# Side chains at the surface of a TlpA reductase

The surface covered by this binder is a patch of loops and short helical stretches, with aromatic side chains, exposed backbone and charges of both signs. It belongs to a TlpA family protein disulfide reductase from Bacteroidota, and the 87-residue minibinder meets it with its third and fourth helices. All structures and outcomes here are computer predictions, not measurements.

Target sequence: MRKTLFLLWAVVCVFSVKAQDTLSFIKATQLTAWRQTTSDTVYVLSFWATWCAPCLAELPHFEKLNTEYAREPVQVVLVSTDFRRDVERRLKPFLERQGLKSRVVFLDEKTPNDWIDLVSPEWSGAIPATLIVRPKTRFERFFERQVSYDDLQQAVQEALKQ

Starting binder: DEEEIERLEEALDELEDRVDEEDDEELKELMKKLKKKLLKLARRGLGKSEKLRKLFRRFKMLRQYIRADPKGAKDEIKDFIKDVEKQ

The predicted pose of the binder on its target:
């Protein structure tokens, strides 16, 4: 009885430890790495910022996608384009309030000049923007607009069929 | 291209109107300075150098920030003006 209850308690604690609890800082080279990986994964990259109201409005669609495709080779990554000086005063407080389940990274580059072309050479730099890639098949889909869940689902389904 | 310069001027006028809502004299002066410097650079920078192209793309993202939170964008406006002045 007591030993069995202790083991169940320990298992619950182990599962609880891996909640998203830290913000990862990435460099623009990570964007290149996602395009060049040999793993057969569909990456869904949301480019957003805390000050971007239409970006915030679409975040629930990415959260739904992350949940619906949790058992598929699909990784949702929310790439913050906030300025470095706003990480502590805006980004971290926002993440604490929202409790996002998708992976969130901060793109730690001095200026957008260093990474806009790595995402898409035709990108104007406006957000929201979404990049969906399956590197193994060279599948790519880019949206320079607010997206619906249906937009995301259709693009991911197309990428998975490649 | 005269059409691109006209669109830039319209964008800067819109930002100036947005900034005027904040009742912040430093921010108003920064926006006037940004408008003057960036339009001058745009009219002069007909060579379309790679560095100028990247600067205008950076402006497009900064424009979105200024619209949303002009007071919060103040330091980014200052940094951008310095980079425009170096061209």
């Amino acid at each position: 009885m007591r030993k069995t209850l202790f083991l169940l308690w320990a298992v619950v604690c182990v599962f609880s430890v891996k909640a998203q609890d830290t913000l990862s800082f990435i460099k623009a080279t990570q964007l290149t790495a996602w395009r060049q990986t040999t793993s057969d994964t569909v990456y869904v990259l949301s480019f957003w910022a805390t000050w971007c109201a239409p970006c915030l409005a679409e975040l629930p669609h990415f959260e739904k996608l992350n949940t619906e495709y949790a058992r598929e080779p699909v990784q949702v990554v929310l790439v913050s384009t906030d300025f470095r000086r706003d990480v502590e005063r805006r980004l971290k407080p926002f993440l604490e309030r929202q409790g996002l389940k998708s992976r969130v990274v901060f793109l730690d580059e001095k200026t957008p000049n260093d990474w806009i072309d790595l995402v898409s050479p035709e990108w104007s730099g406006a957000i929201p923007a979404t990049l969906i890639v399956r590197p193994k098949t060279r599948f790519e889909r880019f949206f320079e607009r607010q997206v619906s869940y249906d937009d995301l689902q259709q693009a991911v389904q197309e990428a998975l069929k490649q | 291209d005269e059409e691109e310069i006209e669109r830039l001027e319209e964008a800067l006028d819109e930002l100036e109107d947005r900034v005027d809502e904040e009742d912040d004299e430093e921010l108003k002066e920064l926006m006037k300075k940004l408008k003057k410097k960036l339009l001058k650079l745009a009219r002069r920078g007909l060579g379309k150098s790679e560095k100028l192209r990247k600067l205008f793309r950076r402006f497009k993202m900064l424009r979105q920030y200024i619209r949303a939170d002009p007071k919060g964008a103040k330091d980014e406006i200052k940094d951008f003006i310095k980079d425009v002045e170096k061209q």

Each variant carries mutations in the binder and is compared with the current lead, initially the starting design.

## Helix 3 and the target's loops

What does isoleucine in place of Gln64 do? The glutamine lies against the target's Trp51 and Ala126 and hydrogen-bonds to the backbone of Ile127. Predicted binding is far weaker. No reliable bound arrangement emerges, possibly because isoleucine cannot supply that hydrogen bond.

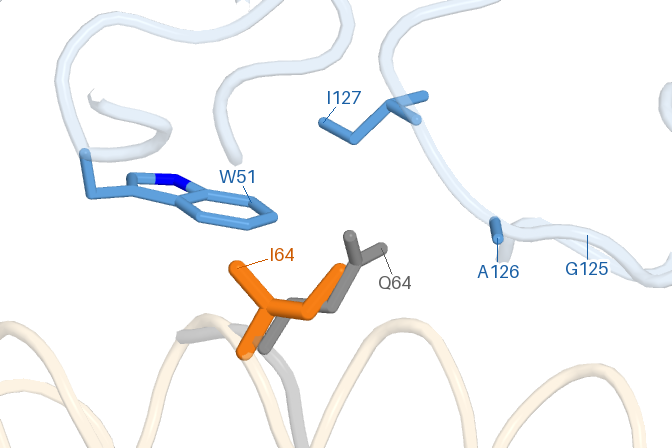
Isoleucine in place of Gln64 near the target's Trp51, Ala126 and Ile127, with the old side chain gray, the new one orange and target residues blue. Only one of the repeated predictions is pictured each time, with dashes for its possible hydrogen bonds; the text counts only contacts that most of the models share.

How does glutamine in place of Arg57 fare? The arginine touches the target's Ile116, forms a salt bridge with Asp117 and hydrogen-bonds to the Trp123 backbone. The mutation is expected to enhance affinity, and this variant becomes the current lead. Glutamine keeps the Ile116 and Trp123 contacts, hydrogen-bonds to Asp117 and adds Ser124, while the binder's Lys60 reaches Ala126. The shorter amide may let the helix sit more snugly.

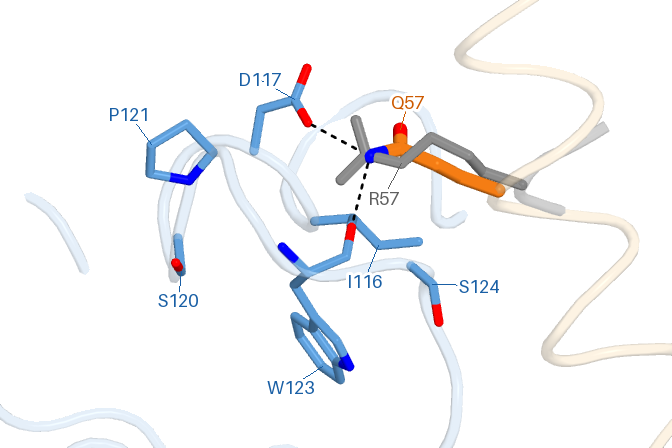
Glutamine in place of Arg57, with the target's Ile116, Asp117, Trp123 and Ser124.

## Helices 3 and 4 and the charged patches

What follows from tyrosine in place of Lys60, glutamine in place of Asp69, aspartate in place of Gly72 and phenylalanine in place of Glu76? On the target, Lys60 touches Ser124 and Ala126, Asp69 pairs with Arg90, the Gly72 backbone bonds to Arg89, and Glu76 contacts Phe83 and pairs with Arg85.

The modelled interface deteriorates sharply. Tyr60 finds no lasting partner, Gln69 touches Trp51, the Asp72 backbone bonds to Arg85, and Phe76 rests on Phe83 and Arg85. Losing the salt bridges is a plausible cause, though no mutation is isolated.

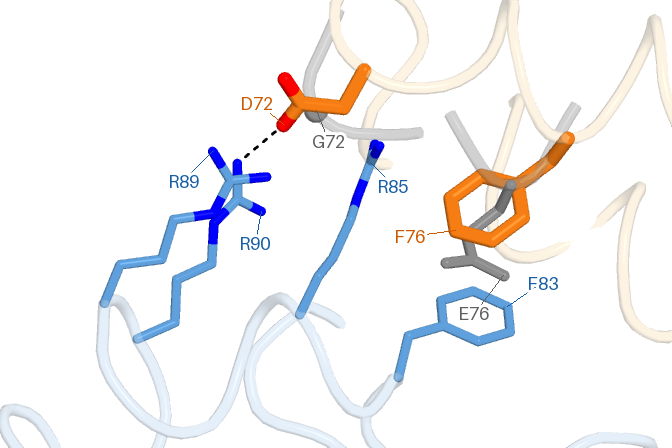
Phenylalanine in place of Glu76 and aspartate in place of Gly72, with the target's Phe83, Arg85, Arg89 and Arg90.

What about glycine in place of Arg58, which lies along the target's Thr111, Pro112 and Asn113? It is predicted to be tolerated, and the current lead stays. Glycine only grazes the target, while the binder's Met61 gains contact with Pro112 and Trp123. The arginine's contacts appear dispensable.

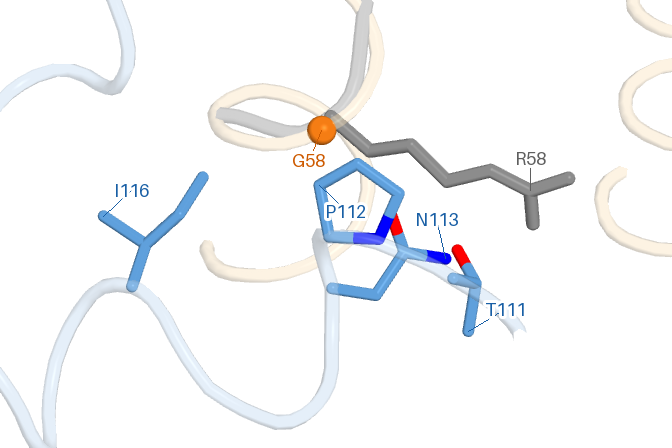
Glycine in place of Arg58, with the target's Thr111, Pro112 and Asn113.

What is the effect of isoleucine in place of Arg53, a salt-bridge partner of the target's Asp117? It is expected to reduce affinity greatly. Isoleucine makes no lasting contact, and the binder's Gln57 loses its bond to the Trp123 backbone. A positive charge here probably holds this end of the helix against the target.

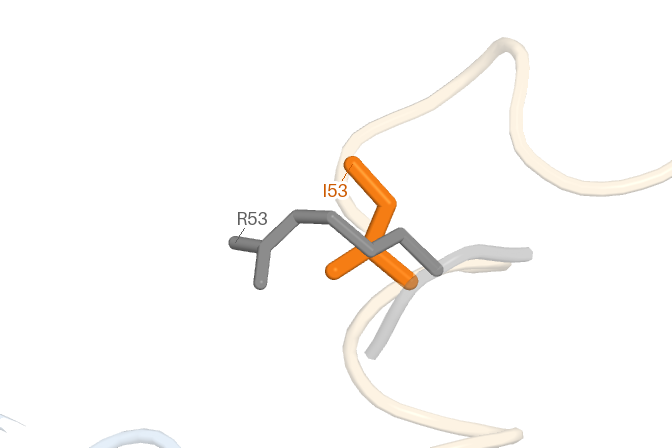
Isoleucine in place of Arg53, with the old binder overlaid on the new pose and no target residue near enough to show.

How does a variant fare with arginine in place of Lys60, lysine in place of Asp75, alanine in place of Asp79 and glutamate in place of Asp83? Lys60 touches the target's Ser124 and Ala126, Asp75 and Asp79 pair with its Arg85, and Asp83 brushes its Thr111.

The combination is predicted to be very damaging. Arg60 keeps the lysine's contacts, Ala79 and Glu83 make no lasting ones, and Lys75 sets a positive charge against Arg85. Stripping that arginine of acidic partners is the likeliest explanation, although the mutations cannot be separated.

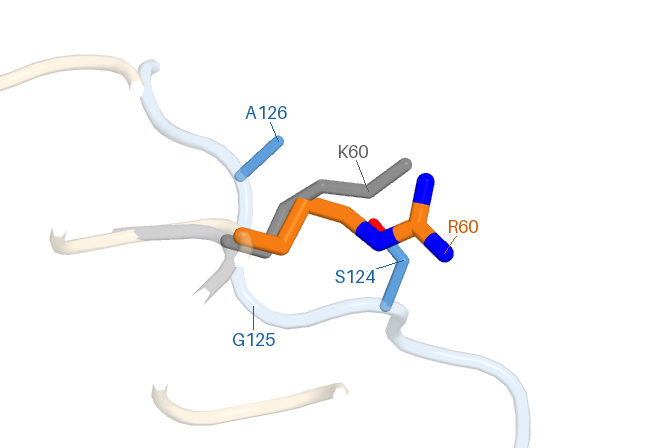
Arginine in place of Lys60, with the target's Ser124, Gly125 and Ala126.

## Helix 3 and the outlying positions

What comes of glutamate in place of Asp1, leucine in place of Gly45, lysine in place of Arg53 and threonine in place of Lys60? The first two positions are off the interface, Arg53 pairs with the target's Asp117, and Lys60 touches its Ser124 and Ala126.

Predicted binding is stronger, and the current lead now carries all four mutations. Lys53 keeps the salt bridge and adds a hydrogen bond to the Pro121 backbone, while Thr60 rests on Ala126. The binder's Lys54 gains bonds to Asp117 and the Asn113 backbone. Glu1 and Leu45 remain off the target, so a closer fit of helix 3 may be responsible, but no single mutation can be credited.

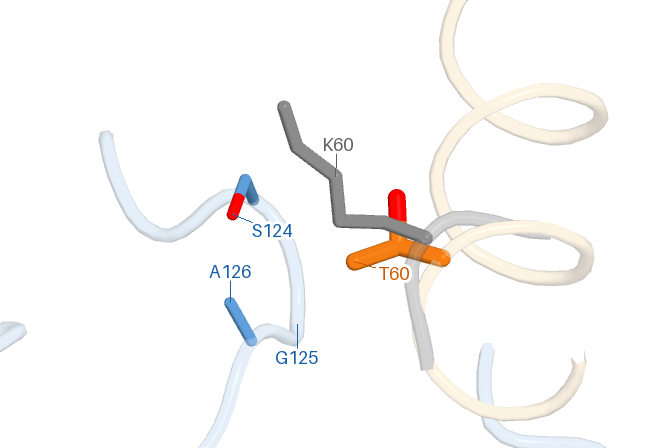
Threonine in place of Lys60, with the target's Ser124, Gly125 and Ala126.

What happens with valine in place of Ile5, a helix 1 residue with no lasting target contact? Predicted binding is essentially unchanged, and the mutation is not kept. Valine also stays clear of the target, which presumably explains the indifference.

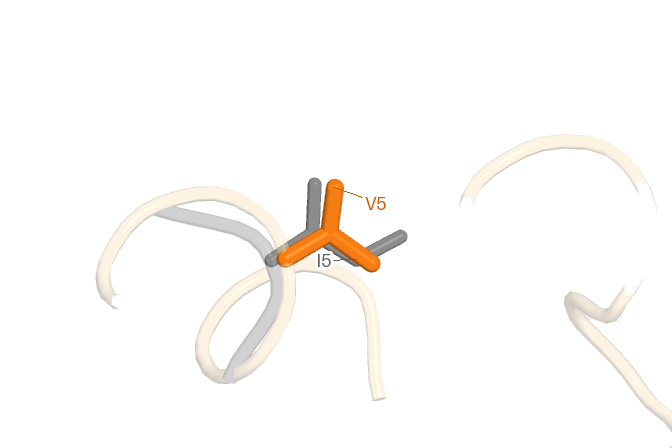
Valine in place of Ile5, with no target residue near enough to show.

And glutamate in place of Asp83, a binder residue now out of steady reach of the target? This is predicted to be tolerated, without displacing the current lead. Glutamate finds no partner either, and the binder's Lys53 loses its bond to the Pro121 backbone, suggesting that bond is not essential.

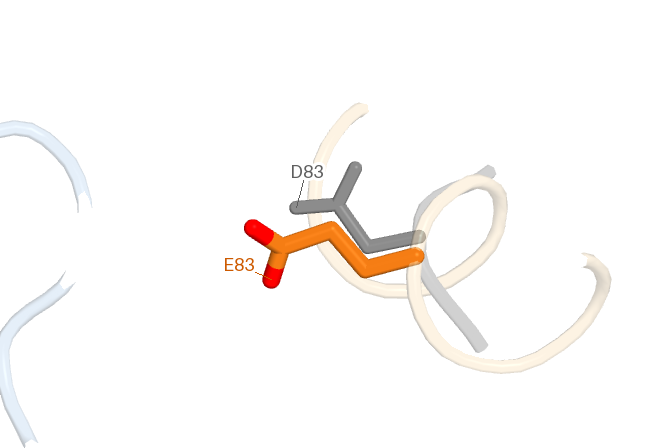
Glutamate in place of Asp83, with no target residue near enough to show.

## The middle of the interface

How does aspartate in place of Thr60, which rests on the target's Ala126, affect the complex? It is expected to hurt considerably. Aspartate only skims Ser124, Gly125 and Ala126, and the binder loses Lys54's salt bridge and the bonds from Lys54 and Gln57 to target backbone. A carboxylate is probably costly to shield from water against this uncharged loop.

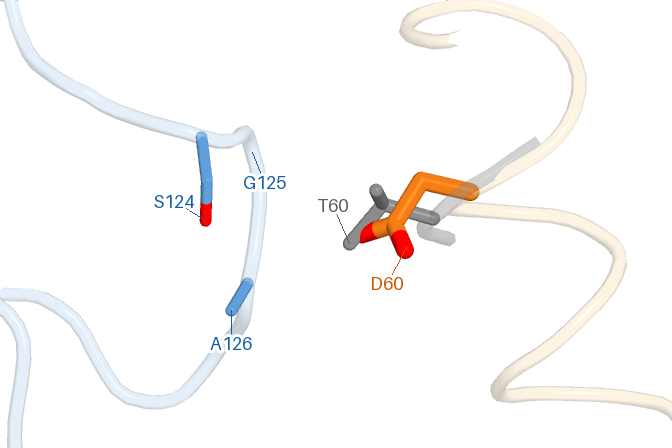
Aspartate in place of Thr60, with the target's Ser124, Gly125 and Ala126.

What does tryptophan in place of Tyr65 bring? The tyrosine sits against the target's Trp51 and Phe83 and hydrogen-bonds to Asp86 and Arg89. The modelled interface deteriorates badly. Tryptophan keeps the aromatic contacts but neither hydrogen bond, and the binder's Ala68 and Gly72 lose their contacts with Trp51 and Arg89. The site seems to need tyrosine's hydroxyl, its smaller ring, or both.

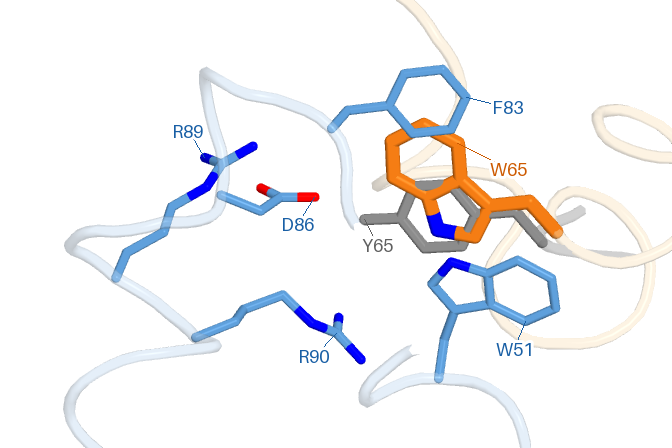
Tryptophan in place of Tyr65, with the target's Trp51, Phe83, Asp86 and Arg89.

What results from asparagine in place of Met61, arginine in place of Tyr65, isoleucine in place of Ala68 and isoleucine in place of Asp75? On the target, Met61 touches Thr81 and Trp115, Tyr65 makes the contacts just described, Ala68 meets Trp51, and Asp75 lies against Arg85.

Together they are expected to reduce affinity severely. No dependable complex is predicted, so there are no new contacts to read. Disrupting the nonpolar centre is a reasonable guess, with no one mutation singled out.

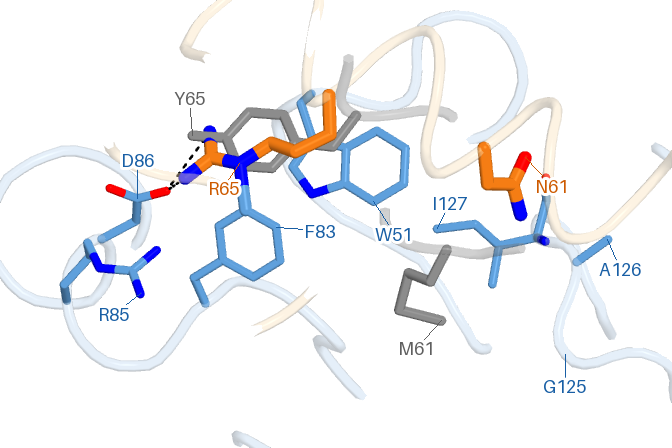
Arginine in place of Tyr65 and asparagine in place of Met61, with target residues including Trp51, Phe83 and Asp86.

## The edge beside the target's Asn113

What about asparagine in place of Lys54, which touches the target's Asn113, bonds to its backbone and pairs with Asp117? Predicted binding is about the same, so the current lead stands. Asparagine merely brushes Asn113, while the binder's Thr60 gains contact with Gly125 and a bond to the Ser124 backbone. These may compensate, or Lys54 may contribute little.

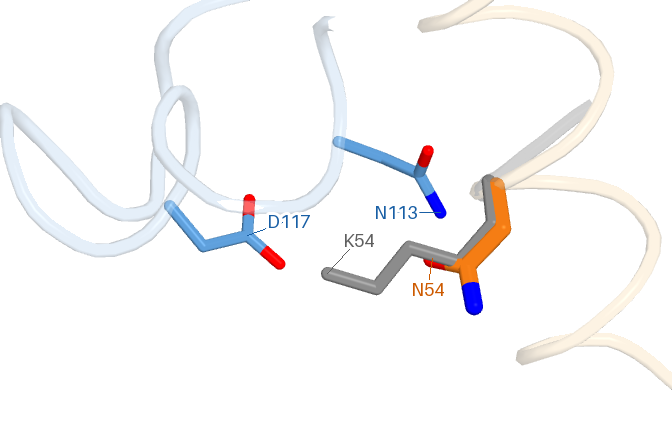
Asparagine in place of Lys54, with the target's Asn113 and Asp117.

How does histidine in place of Arg58, now touching the target's Pro112 and Asn113, compare? It is expected neither to help nor to hurt, and is not adopted. Histidine lies against Thr111 and Pro112. As with glycine, the result suggests a permissive position.

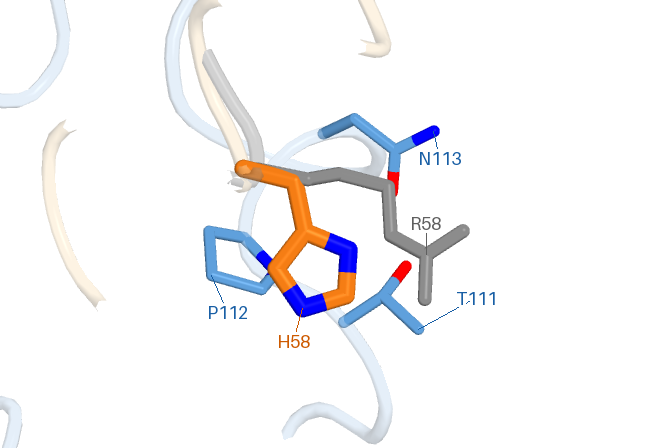
Histidine in place of Arg58, with the target's Thr111, Pro112 and Asn113.

## The site between the target's Trp51 and Ile127

What does tryptophan in place of Gln64 do? The glutamine still contacts the target's Trp51 and Ala126 and bonds to the Ile127 backbone. The mutation is predicted to be highly damaging. Tryptophan retains only Trp51, and the binder's Gln57 loses its bond to Trp123. The large ring probably shifts the helix while failing to replace the amide's hydrogen bond.

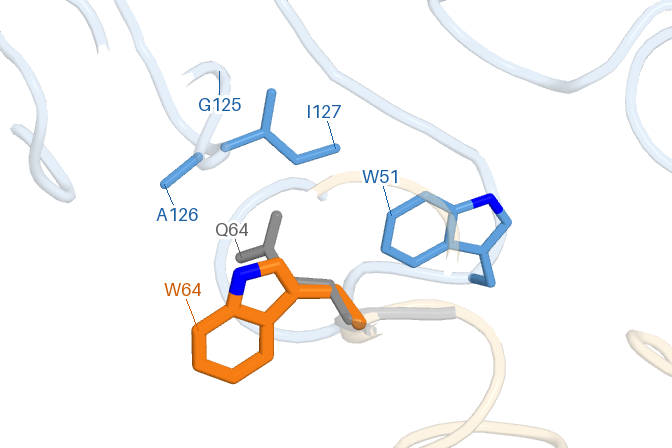
Tryptophan in place of Gln64, with the target's Trp51, Ala126 and Ile127.

And tyrosine in place of Gln64, with the same contacts at stake? Predicted binding is much weaker. Tyrosine touches both Trp51 and Ala126, but the Ile127 bond is gone, as is the one from the binder's Gln57 to Trp123. Together, the replacements at position 64 suggest that nonpolar contact cannot substitute for a well-placed amide.

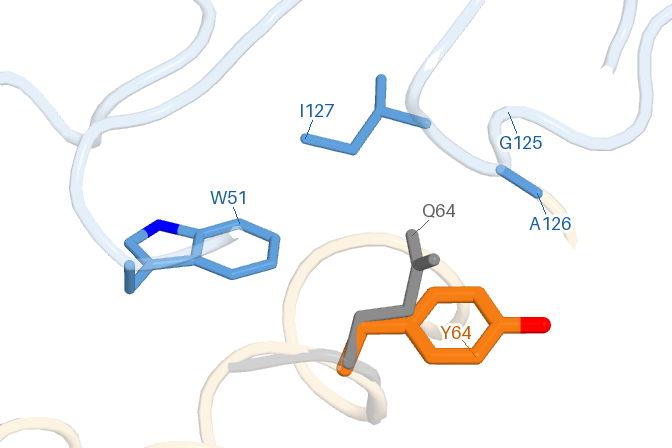
Tyrosine in place of Gln64, with the target's Trp51, Ala126 and Ile127.

## What this surface wants

The best design carries Glu1, Leu45, Lys53, Gln57 and Thr60. Its modelled interface is confidently placed, and its predicted binding is far stronger than that of the starting design.

Final binder: EEEEIERLEEALDELEDRVDEEDDEELKELMKKLKKKLLKLARRLLGKSEKLKKLFQRFTMLRQYIRADPKGAKDEIKDFIKDVEKQ

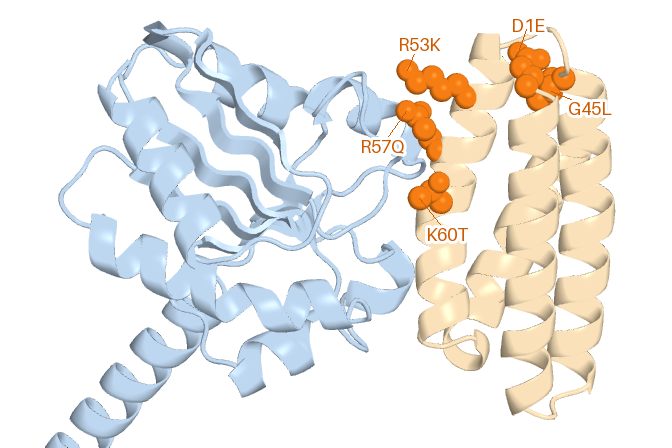
The final complex, with the target pale blue, the binder pale orange and the side chains that differ from the start as orange spheres.

The predictions favor side chains that both fit and hydrogen-bond: Gln64 to the target's Ile127 backbone, Tyr65 to its Asp86 and Arg89, and Gln57 to its Asp117 and Trp123 backbone. They also favor a positive residue at binder position 53, facing Asp117, and accept threonine at 60.

With less certainty, because these positions changed only in groups, they favor Met61 and a small Ala68 in the nonpolar centre, Gly72 beside the target's Arg89, and acidic residues at 69, 75, 76 and 79 facing its Arg85 and Arg90. Binder positions 5, 54, 58 and 83 tolerate the mutations tried.

The changes to avoid, by these predictions, are isoleucine at 53, aspartate at 60, isoleucine or an aromatic ring at 64, and tryptophan at 65.